# Mutations in a nanobody against the PurS subunit of phosphoribosylformylglycinamidine synthase

The target was the PurS subunit of phosphoribosylformylglycinamidine synthase from Propionibacteriaceae.

Target sequence: MGFFSRSKSNKSADNNKSSQQEQVAPGQVSETDRAKRVVVNVMPKPEILDPQGKAVSASLRRLGYEGLSVRQGKRFEIEVEGEITDERLEQIRHAAETLLANTVIEKFDVTVEMA

Starting nanobody, numbered sequentially from its first residue: QVQLVESGGGLVQAGGSLRLSCAASGRTVVIFAMGWFRQAPGKEREIVGAIFVFKGSTYYADSVRGRVTISRDYAQNTVYLQMNSLKPEDTAVYYCAAETTWTSDSEVTEEEFDYWGQGTQVTVSS

Folding the sequences together gives this model.
Amino acid sequence: MGFFSRSKSNKSADNNKSSQQEQVAPGQVSETDRAKRVVVNVMPKPEILDPQGKAVSASLRRLGYEGLSVRQGKRFEIEVEGEITDERLEQIRHAAETLLANTVIEKFDVTVEMA
Amino acid sequence: QVQLVESGGGLVQAGGSLRLSCAASGRTVVIFAMGWFRQAPGKEREIVGAIFVFKGSTYYADSVRGRVTISRDYAQNTVYLQMNSLKPEDTAVYYCAAETTWTSDSEVTEEEFDYWGQGTQVTVSS
Repeated sequence: MGFFSRSKSNKSADNNKSSQQEQVAPGQVSETDRAKRVVVNVMPKPEILDPQGKAVSASLRRLGYEGLSVRQGKRFEIEVEGEITDERLEQIRHAAETLLANTVIEKFDVTVEMA
Repeated sequence: QVQLVESGGGLVQAGGSLRLSCAASGRTVVIFAMGWFRQAPGKEREIVGAIFVFKGSTYYADSVRGRVTISRDYAQNTVYLQMNSLKPEDTAVYYCAAETTWTSDSEVTEEEFDYWGQGTQVTVSS
């Protein structure tokens, strides 16, 4: 299991949780299968127009919801066969940079979900 | 959750060296970066340096550049801060921190680190 990257997150308690039982759920001897998911979230850069988010924001105003602004993005859940190594993470980062995001107008983040 | 425990602090004379360790334990998010920060009495916490998964790169603040080295030991799940040529100005509590989400826009700030150790005191006497 590799580590080290430049990224951010915030969910404190959750490494574990959602799942209130951090031990092992019964019948989950294949915990490695679930620990092999990499998530890439892609969002428009702050300075870039987001037409879909603007359209949603406008629709919310027409429906009477005030004070809301929306920006829209994409989430990719990538199942990985085998161990998630540093090299594998670099491959996925490269794929995100070249295929999943248009880095001229978008930014992305990478995390690994162990659930 | 990740738990970080620093060790290796202590009293050292100016010109001396210390090696701080940060052991990461617990289950089990992937850590994309480990950073070392320090806070002297009455001052704001500042970054000392960081080591990252992608490209194996390191960053060092100008105030310590050339005097510190960050390294890692995958077998022990531990990151080290080697500090040489210590000065009284290096006296501070030193914190280890971890970042569990990597962001493509590459800005390294204290807010990027979501897990923190409790700190270890380093005191450099004149």

Every structure described here, and every gain, loss or neutral effect, is a computed estimate and not a laboratory measurement.

1. Scored together against the starting nanobody: arginine 27 to tyrosine and alanine 33 to glycine in CDR1, phenylalanine 54 to leucine in CDR2, and glutamate 99 to glutamine in CDR3. Predicted verdict: a gain, so all four were carried forward as the current lead. Leu54 kept the contacts Phe54 had made with the target's Leu89, Glu90 and Arg93, perhaps because both side chains are hydrophobic. Tyr27 gained a contact with the target's Glu22, where Arg27 had held nothing steadily. Residue 33 had no steady contact before or after, and Gln99 gave up only a faint touch on the target's Arg6. The binder also shifted, and its unmutated Lys55 now formed a backbone hydrogen bond to Glu90 and lay against Arg93, despite the like charges. The four mutations came as a set, so none can be credited alone.

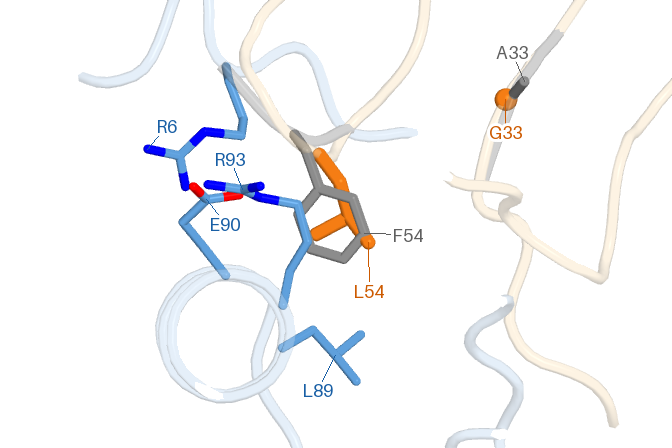
Close-up of phenylalanine 54 to leucine and alanine 33 to glycine, with the old side chains gray, the new ones orange, and the target's Arg6, Leu89, Glu90 and Arg93 blue. Here and below, any dashes link polar atoms that lie close in one sampled model; the description keeps to bonds found in a majority of the models.

2. Note on glycine 56 to arginine, in CDR2: it was predicted to leave affinity for the target about as it was. The current lead therefore stayed in place, without this mutation. Gly56 had no steady contact with the target, and neither did Arg56, although the modelled binding pose differed. A long, charged side chain that finds no partner would be expected to add little, which fits the neutral result.

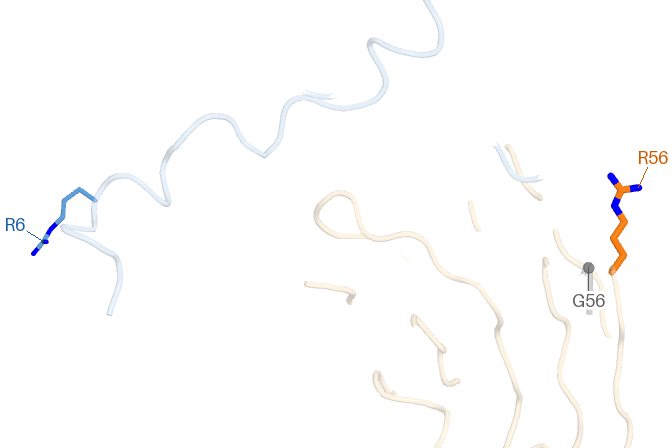
Close-up of glycine 56 to arginine, with the target's Arg6.

3. The predicted outcome of phenylalanine 32 to valine, in CDR1, for engagement of the target was an improvement, and Val32 joined the current lead. Phe32 had lain against the target's Leu89, Val110 and Thr111, whereas Val32 only grazed Phe3 and Leu89. The gains came from its neighbors after a shift in pose. The binder's Leu54 reached Val110, though it let go of Glu90; Tyr74 met Gly2; and Thr101 formed a hydrogen bond to Thr111. One inference is that the smaller side chain let the surrounding residues settle closer to the target.

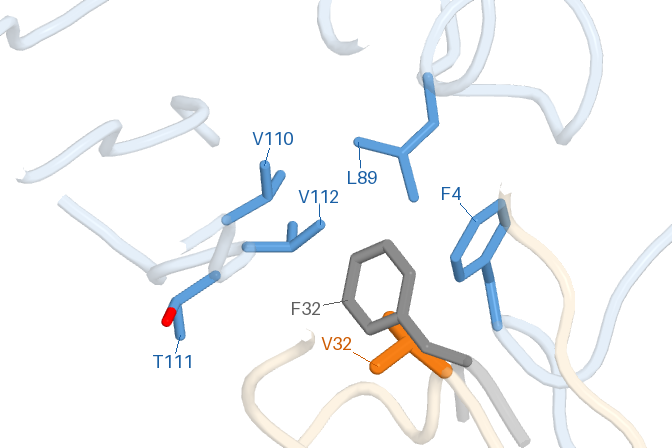
Close-up of phenylalanine 32 to valine, with the target's Phe4, Leu89, Val110, Thr111 and Val112.

4. The lysine 55 to glycine variant, changed in CDR2, was scored against the current lead, and its predicted binding was judged worse. The lead kept its lysine. Gly55 retained the backbone hydrogen bond to the target's Glu90, but the side chain that had lain along Arg93 was gone. The pose shifted too: the binder's Ile31 and Arg72 both lost Phe3, and Tyr74 lost Gly2. Glycine has no side chain to offer, so the lost contact probably cost more than was gained by removing a positive charge from beside Arg93.

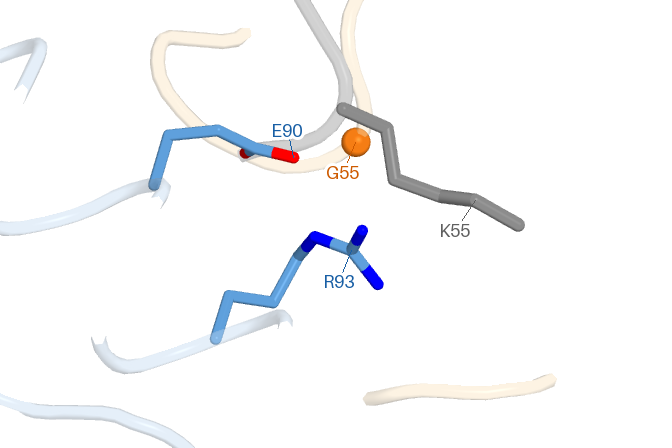
Close-up of lysine 55 to glycine, with the target's Glu90 and Arg93.

5. Scored: aspartate 105 to phenylalanine, in CDR3. Predicted verdict: a large loss, and the lead was unchanged. In the lead, Asp105 formed a salt bridge with the target's Lys45. Phe105 had no steady contact with the target, and the whole binding pose differed. An uncharged aromatic ring cannot replace a negative charge facing a lysine, which is the likeliest reading of the result.

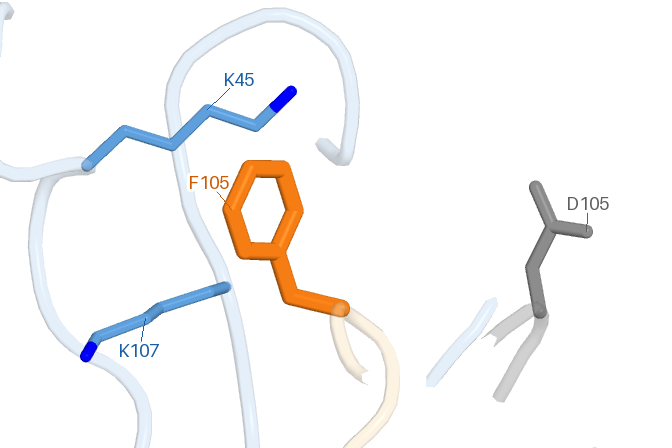
Close-up of aspartate 105 to phenylalanine, with the target's Lys45 and Lys107.

6. Note on a set of four, isoleucine 51 to tyrosine and valine 53 to histidine in CDR2 with tryptophan 102 to valine and serine 104 to leucine in CDR3: together they were predicted to weaken affinity for the target severely. The lead stood. In it, Val53 rested on the target's Gly2, Phe3 and Asp86. Trp102 covered Arg93 and Phe108 and shared a backbone-to-backbone hydrogen bond with Val110. Ser104 lay against Phe108 and bonded to that residue's backbone through both its own backbone and its side chain. Ile51 had no steady contact. The variant gave no trustworthy binding pose, so its new contacts cannot be read. Leucine cannot form the side-chain hydrogen bond that serine did, which may be part of the loss, but the blame cannot be divided among the four.

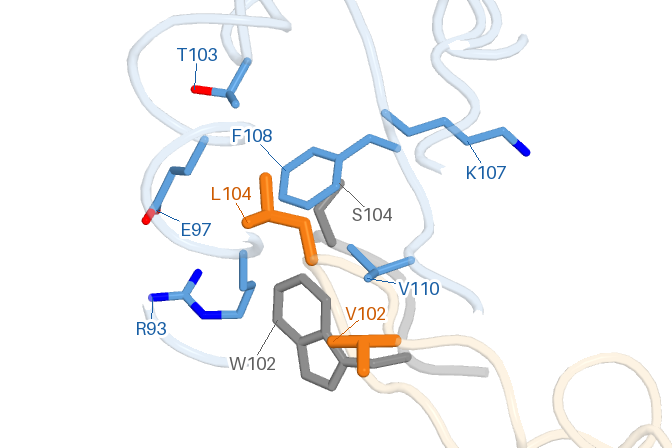
Close-up of tryptophan 102 to valine and serine 104 to leucine, with the target's Arg93, Glu97, Thr103, Lys107, Phe108 and Val110.

7. The predicted outcome of another set, glycine 33 to leucine in CDR1 with threonine 100 to asparagine, threonine 103 to arginine and serine 104 to phenylalanine in CDR3, for engagement of the target was a large loss. None was kept. Three of the original residues had only light contacts: Gly33 with the target's Phe3, Thr100 with Val110 and Thr111, and Thr103 with Phe108 and Asp109. Ser104 was the well-anchored one, through its hydrogen bonds to Phe108. Again the model settled on no dependable pose. Phenylalanine, like leucine, lacks a side chain that can hydrogen bond, so losing Ser104 is a plausible contributor, though not an isolated one.

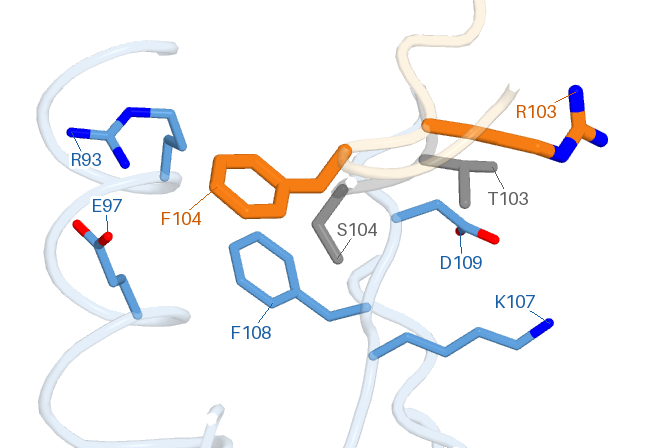
Close-up of serine 104 to phenylalanine and threonine 103 to arginine, with the target's Arg93, Glu97, Lys107, Phe108 and Asp109.

8. A variant combining isoleucine 31 to valine and glycine 33 to lysine in CDR1 with threonine 101 to glutamate and serine 104 to threonine in CDR3 was scored against the current lead. Its predicted binding was judged far worse, and the lead remained. This time a different pose could be read. Val31 dropped the target's Phe3 for a slight touch on Glu31, and Lys33 found no steady partner. Glu101 still lay against Asp109 but lost the hydrogen bond to Thr111. Thr104 moved to Glu90 and Arg93, giving up its hydrogen bonds to Phe108. Placing a glutamate beside the target's Asp109 sets two negative charges together, a likely penalty, but the share owed to each mutation is unknown.

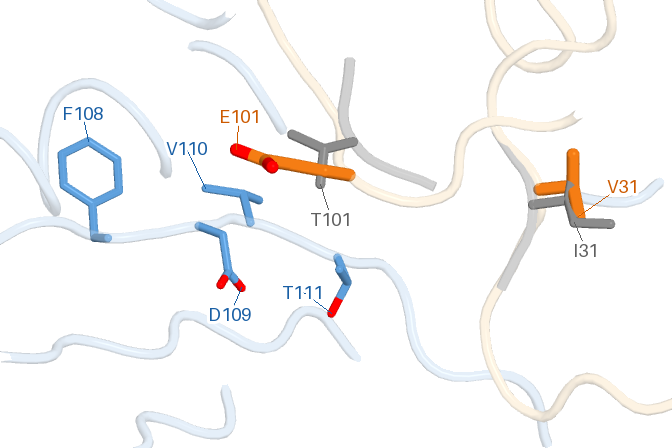
Close-up of threonine 101 to glutamate and isoleucine 31 to valine, with the target's Phe108, Asp109, Val110 and Thr111.

9. Scored: threonine 100 to tyrosine, in CDR3. Predicted verdict: a loss, and threonine stayed in the lead. Thr100 had only brushed the target's Val110 and Thr111. Tyr100 lay more firmly against Thr111, yet the pose as a whole was different. The local contact does not explain the loss; the much larger side chain may simply have been hard to fit without disturbing the rest.

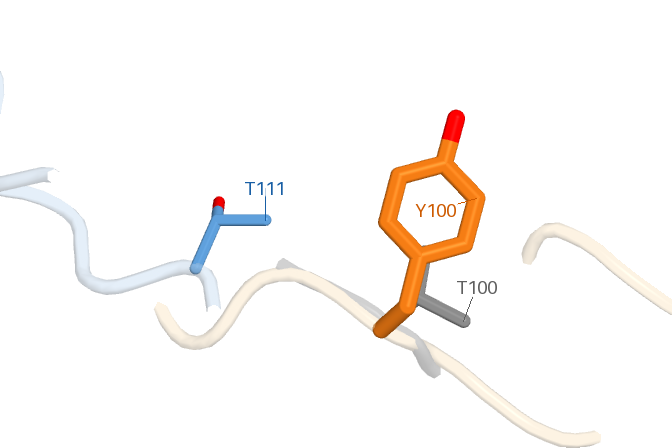
Close-up of threonine 100 to tyrosine, with the target's Thr111.

10. Note on threonine 100 to glutamine, at the same CDR3 position: it was predicted to leave affinity for the target roughly unchanged, so the lead was not replaced. Gln100 made the same light contacts with the target's Val110 and Thr111 and added a faint one with Val112. Elsewhere, the binder's Ile31 lost its hold on Phe3. Glutamine is polar, like threonine, and smaller than tyrosine, which may be why this position accepted it.

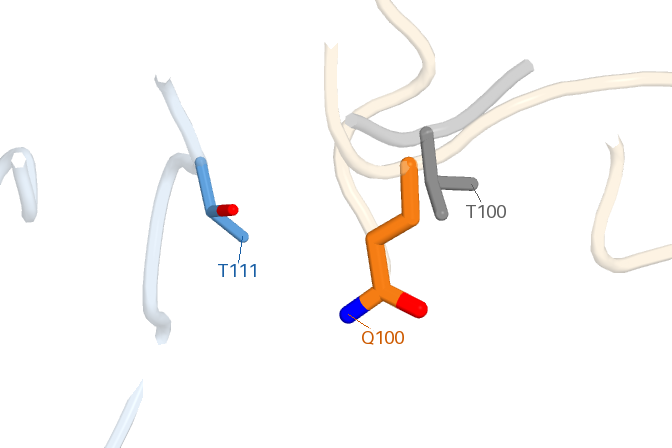
Close-up of threonine 100 to glutamine, with the target's Thr111.

11. The predicted outcome of tryptophan 102 to arginine, in CDR3, for engagement of the target was a large loss, and the lead kept its tryptophan. Trp102 had covered the target's Arg93 and Phe108 while its backbone bonded to that of Val110. With arginine there, no reliable pose emerged. A positive charge introduced near the target's Arg93 would be expected to repel it. Here the mutation stood alone, so the predicted loss belongs to this position.

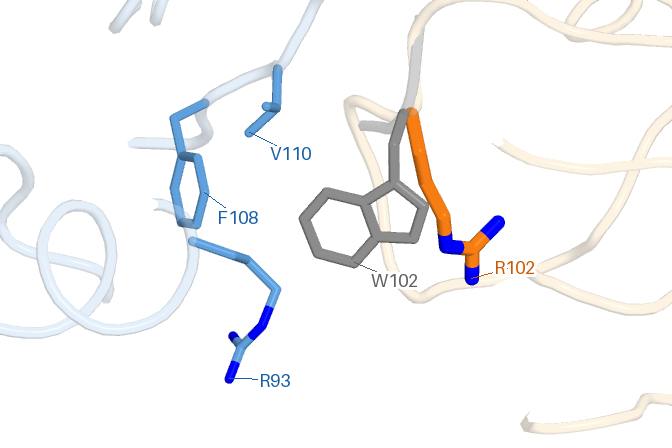
Close-up of tryptophan 102 to arginine, laid onto the earlier design's pose, with the target's Arg93, Phe108 and Val110.

12. The valine 32 to proline variant, changed in CDR1, was scored against the current lead, and its predicted binding was judged far worse. Val32 stayed. Pro32 actually made firmer contact than valine had, resting on the target's Leu89 and Val112, but in a different pose. The contacts at this position therefore do not account for the loss. Proline's ring restricts the backbone, and that may have kept the loop from its earlier shape.

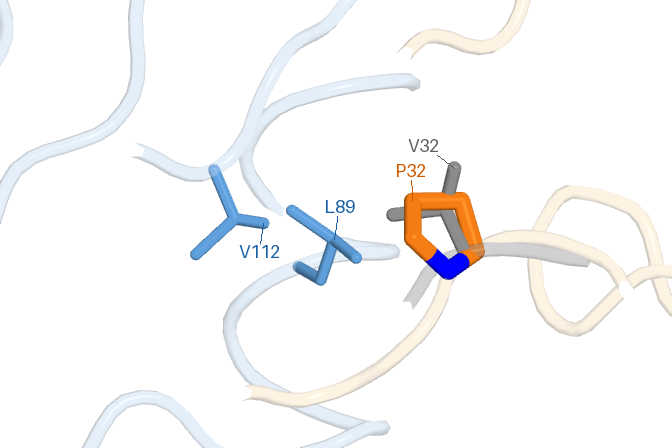
Close-up of valine 32 to proline, with the target's Leu89 and Val112.

13. Scored: leucine 54 to histidine, in CDR2. Predicted verdict: a large loss, with the lead unchanged. Leu54 had lain against the target's Leu89, Arg93 and Val110. His54 held only a backbone hydrogen bond to Asp86. The pose shifted, and the binder's Ile31 lost Phe3, while Lys55 lost both its bond to Glu90 and its closeness to Arg93. Histidine is more polar than leucine and probably suits the hydrophobic Leu89 and Val110 poorly.

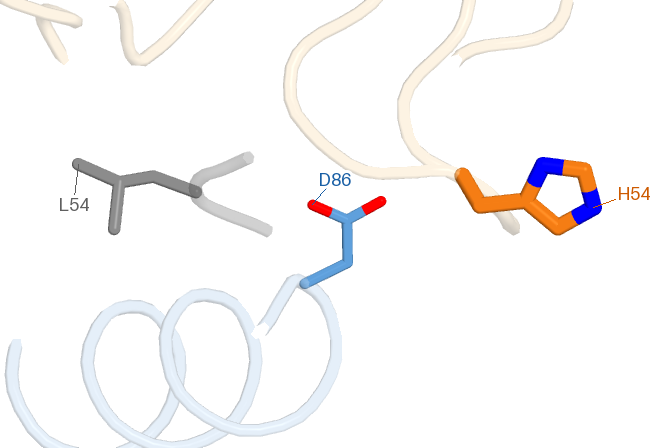
Close-up of leucine 54 to histidine, with the target's Asp86.

14. Note on a set of four, valine 32 to proline and glycine 33 to tyrosine in CDR1, valine 53 to serine in CDR2, and threonine 100 to isoleucine in CDR3: together they were predicted to weaken affinity for the target. The lead stood. New contacts did form in a different pose. Ser53 hydrogen bonded to the target's Glu90, and Ile100 lay on Thr111 with a backbone-to-backbone bond to Val112. Pro32 touched Val112, and Tyr33 had no steady contact. Against that, Val53 had given up Gly2, Phe3 and Asp86. Proline 32 was strongly unfavorable when tested alone, so it probably contributed here; the other three remain unresolved.

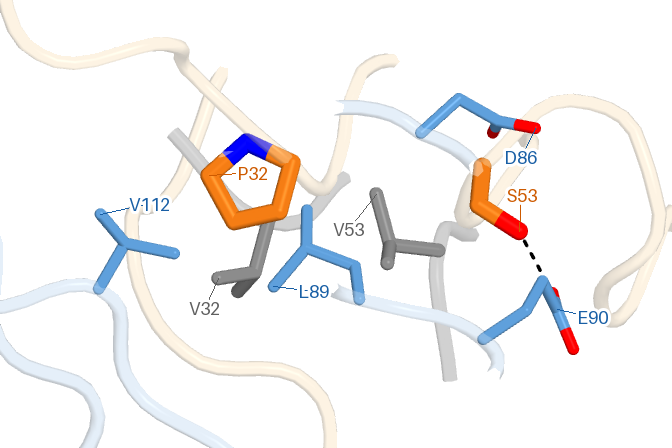
Close-up of valine 53 to serine and valine 32 to proline, with the target's Asp86, Leu89, Glu90 and Val112.

15. The predicted outcome of isoleucine 31 to proline in CDR1, lysine 55 to leucine in CDR2, and threonine 101 to asparagine and serine 104 to alanine in CDR3 for engagement of the target was a large loss. The lead was kept. The set replaced four residues that all touched the target: Ile31 on Phe3, Lys55 on Glu90 and Arg93, Thr101 on Asp109 and Thr111, and Ser104 on Phe108. No pose could be trusted afterward. Alanine cannot supply serine's side-chain hydrogen bond, one plausible cause among several that this candidate cannot separate.

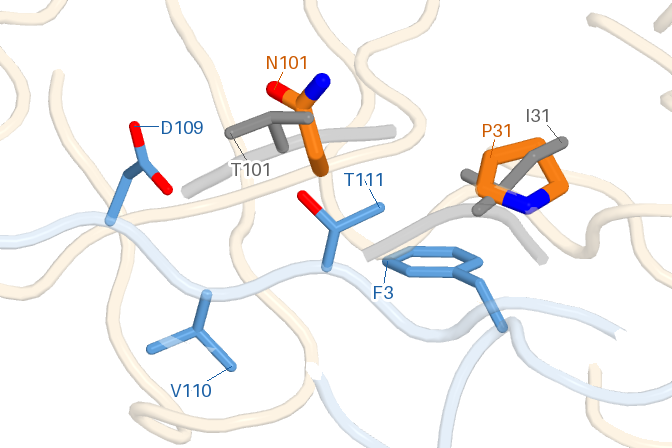
Close-up of threonine 101 to asparagine and isoleucine 31 to proline, laid onto the earlier design's pose, with the target's Phe3, Asp109, Val110 and Thr111.

16. The glutamate 112 to glutamine variant, changed in CDR3, was scored against the current lead, and its predicted binding was judged better. Gln112 was carried forward. Neither Glu112 nor Gln112 had a steady contact with the target, so direct contact cannot explain the gain. The pose shifted: the binder's Ala24 met the target's Phe4, and Ile31 gained a backbone-to-backbone hydrogen bond with Phe3, while Tyr74 lost Gly2. Glu112 sits beside other acidic residues in the loop, so removing one negative charge may have eased repulsion within the binder.

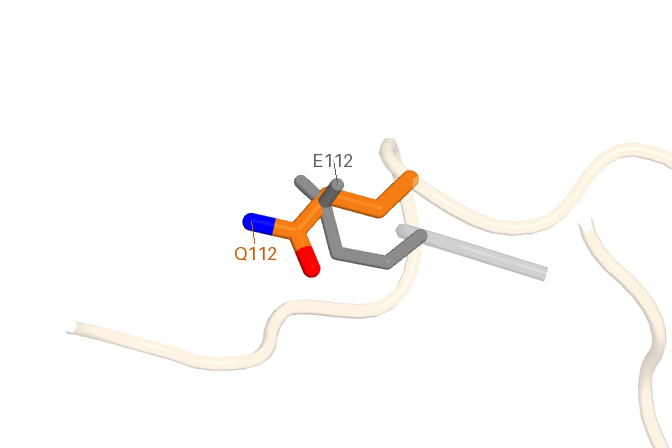
Close-up of glutamate 112 to glutamine, where no target residue is close enough to be drawn.

The overall best was this last candidate, predicted to bind far better than the starting nanobody. It carried Tyr27, Val32, Gly33, Leu54, Gln99 and Gln112.

Final sequence: QVQLVESGGGLVQAGGSLRLSCAASGYTVVIVGMGWFRQAPGKEREIVGAIFVLKGSTYYADSVRGRVTISRDYAQNTVYLQMNSLKPEDTAVYYCAAQTTWTSDSEVTEEQFDYWGQGTQVTVSS

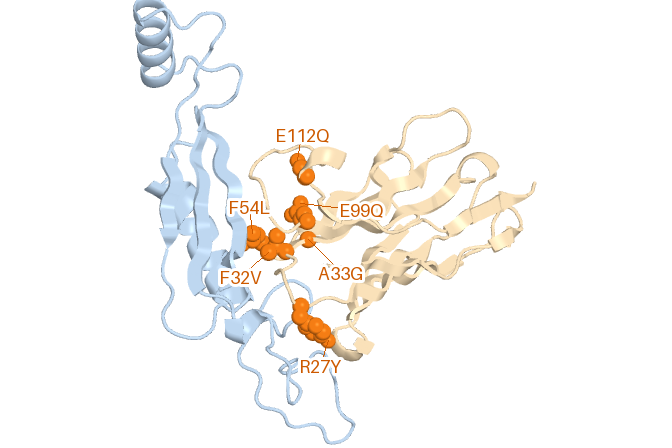
The whole final complex, with the target pale blue, the binder pale orange, and the side chains that differ from the start shown as orange spheres.

What the predictions favor is a binder that covers three neighboring parts of this target: the strand from Lys107 to Val112, the helix bearing Leu89, Glu90 and Arg93, and the hydrophobic Phe3 and Phe4 near the start of the chain.

On the strand, position 102 favors tryptophan; arginine there was heavily penalized on its own. Position 104 appears to need serine, small and able to hydrogen bond to Phe108, though its replacements were only tried alongside other mutations. Thr101, which bonds to Thr111, carries the same caveat. Position 100 tolerated glutamine but not tyrosine. At position 105, aspartate was strongly favored over phenylalanine, although the final model shows no steady contact for it.

Facing the helix, position 54 favors a hydrophobic side chain such as leucine over histidine, and position 55 favors lysine over glycine. Position 32 favors valine, with phenylalanine weaker and proline much worse. Near Phe3, hydrophobic residues at 31 and 53 look useful, but no mutation there was tested alone.

The things to avoid are added positive charge beside Arg93 at position 102, proline at position 32, and the loss of Ser104's hydrogen bonds. Position 112 adds a last lesson: a residue that never touches the target can still change the predicted fit.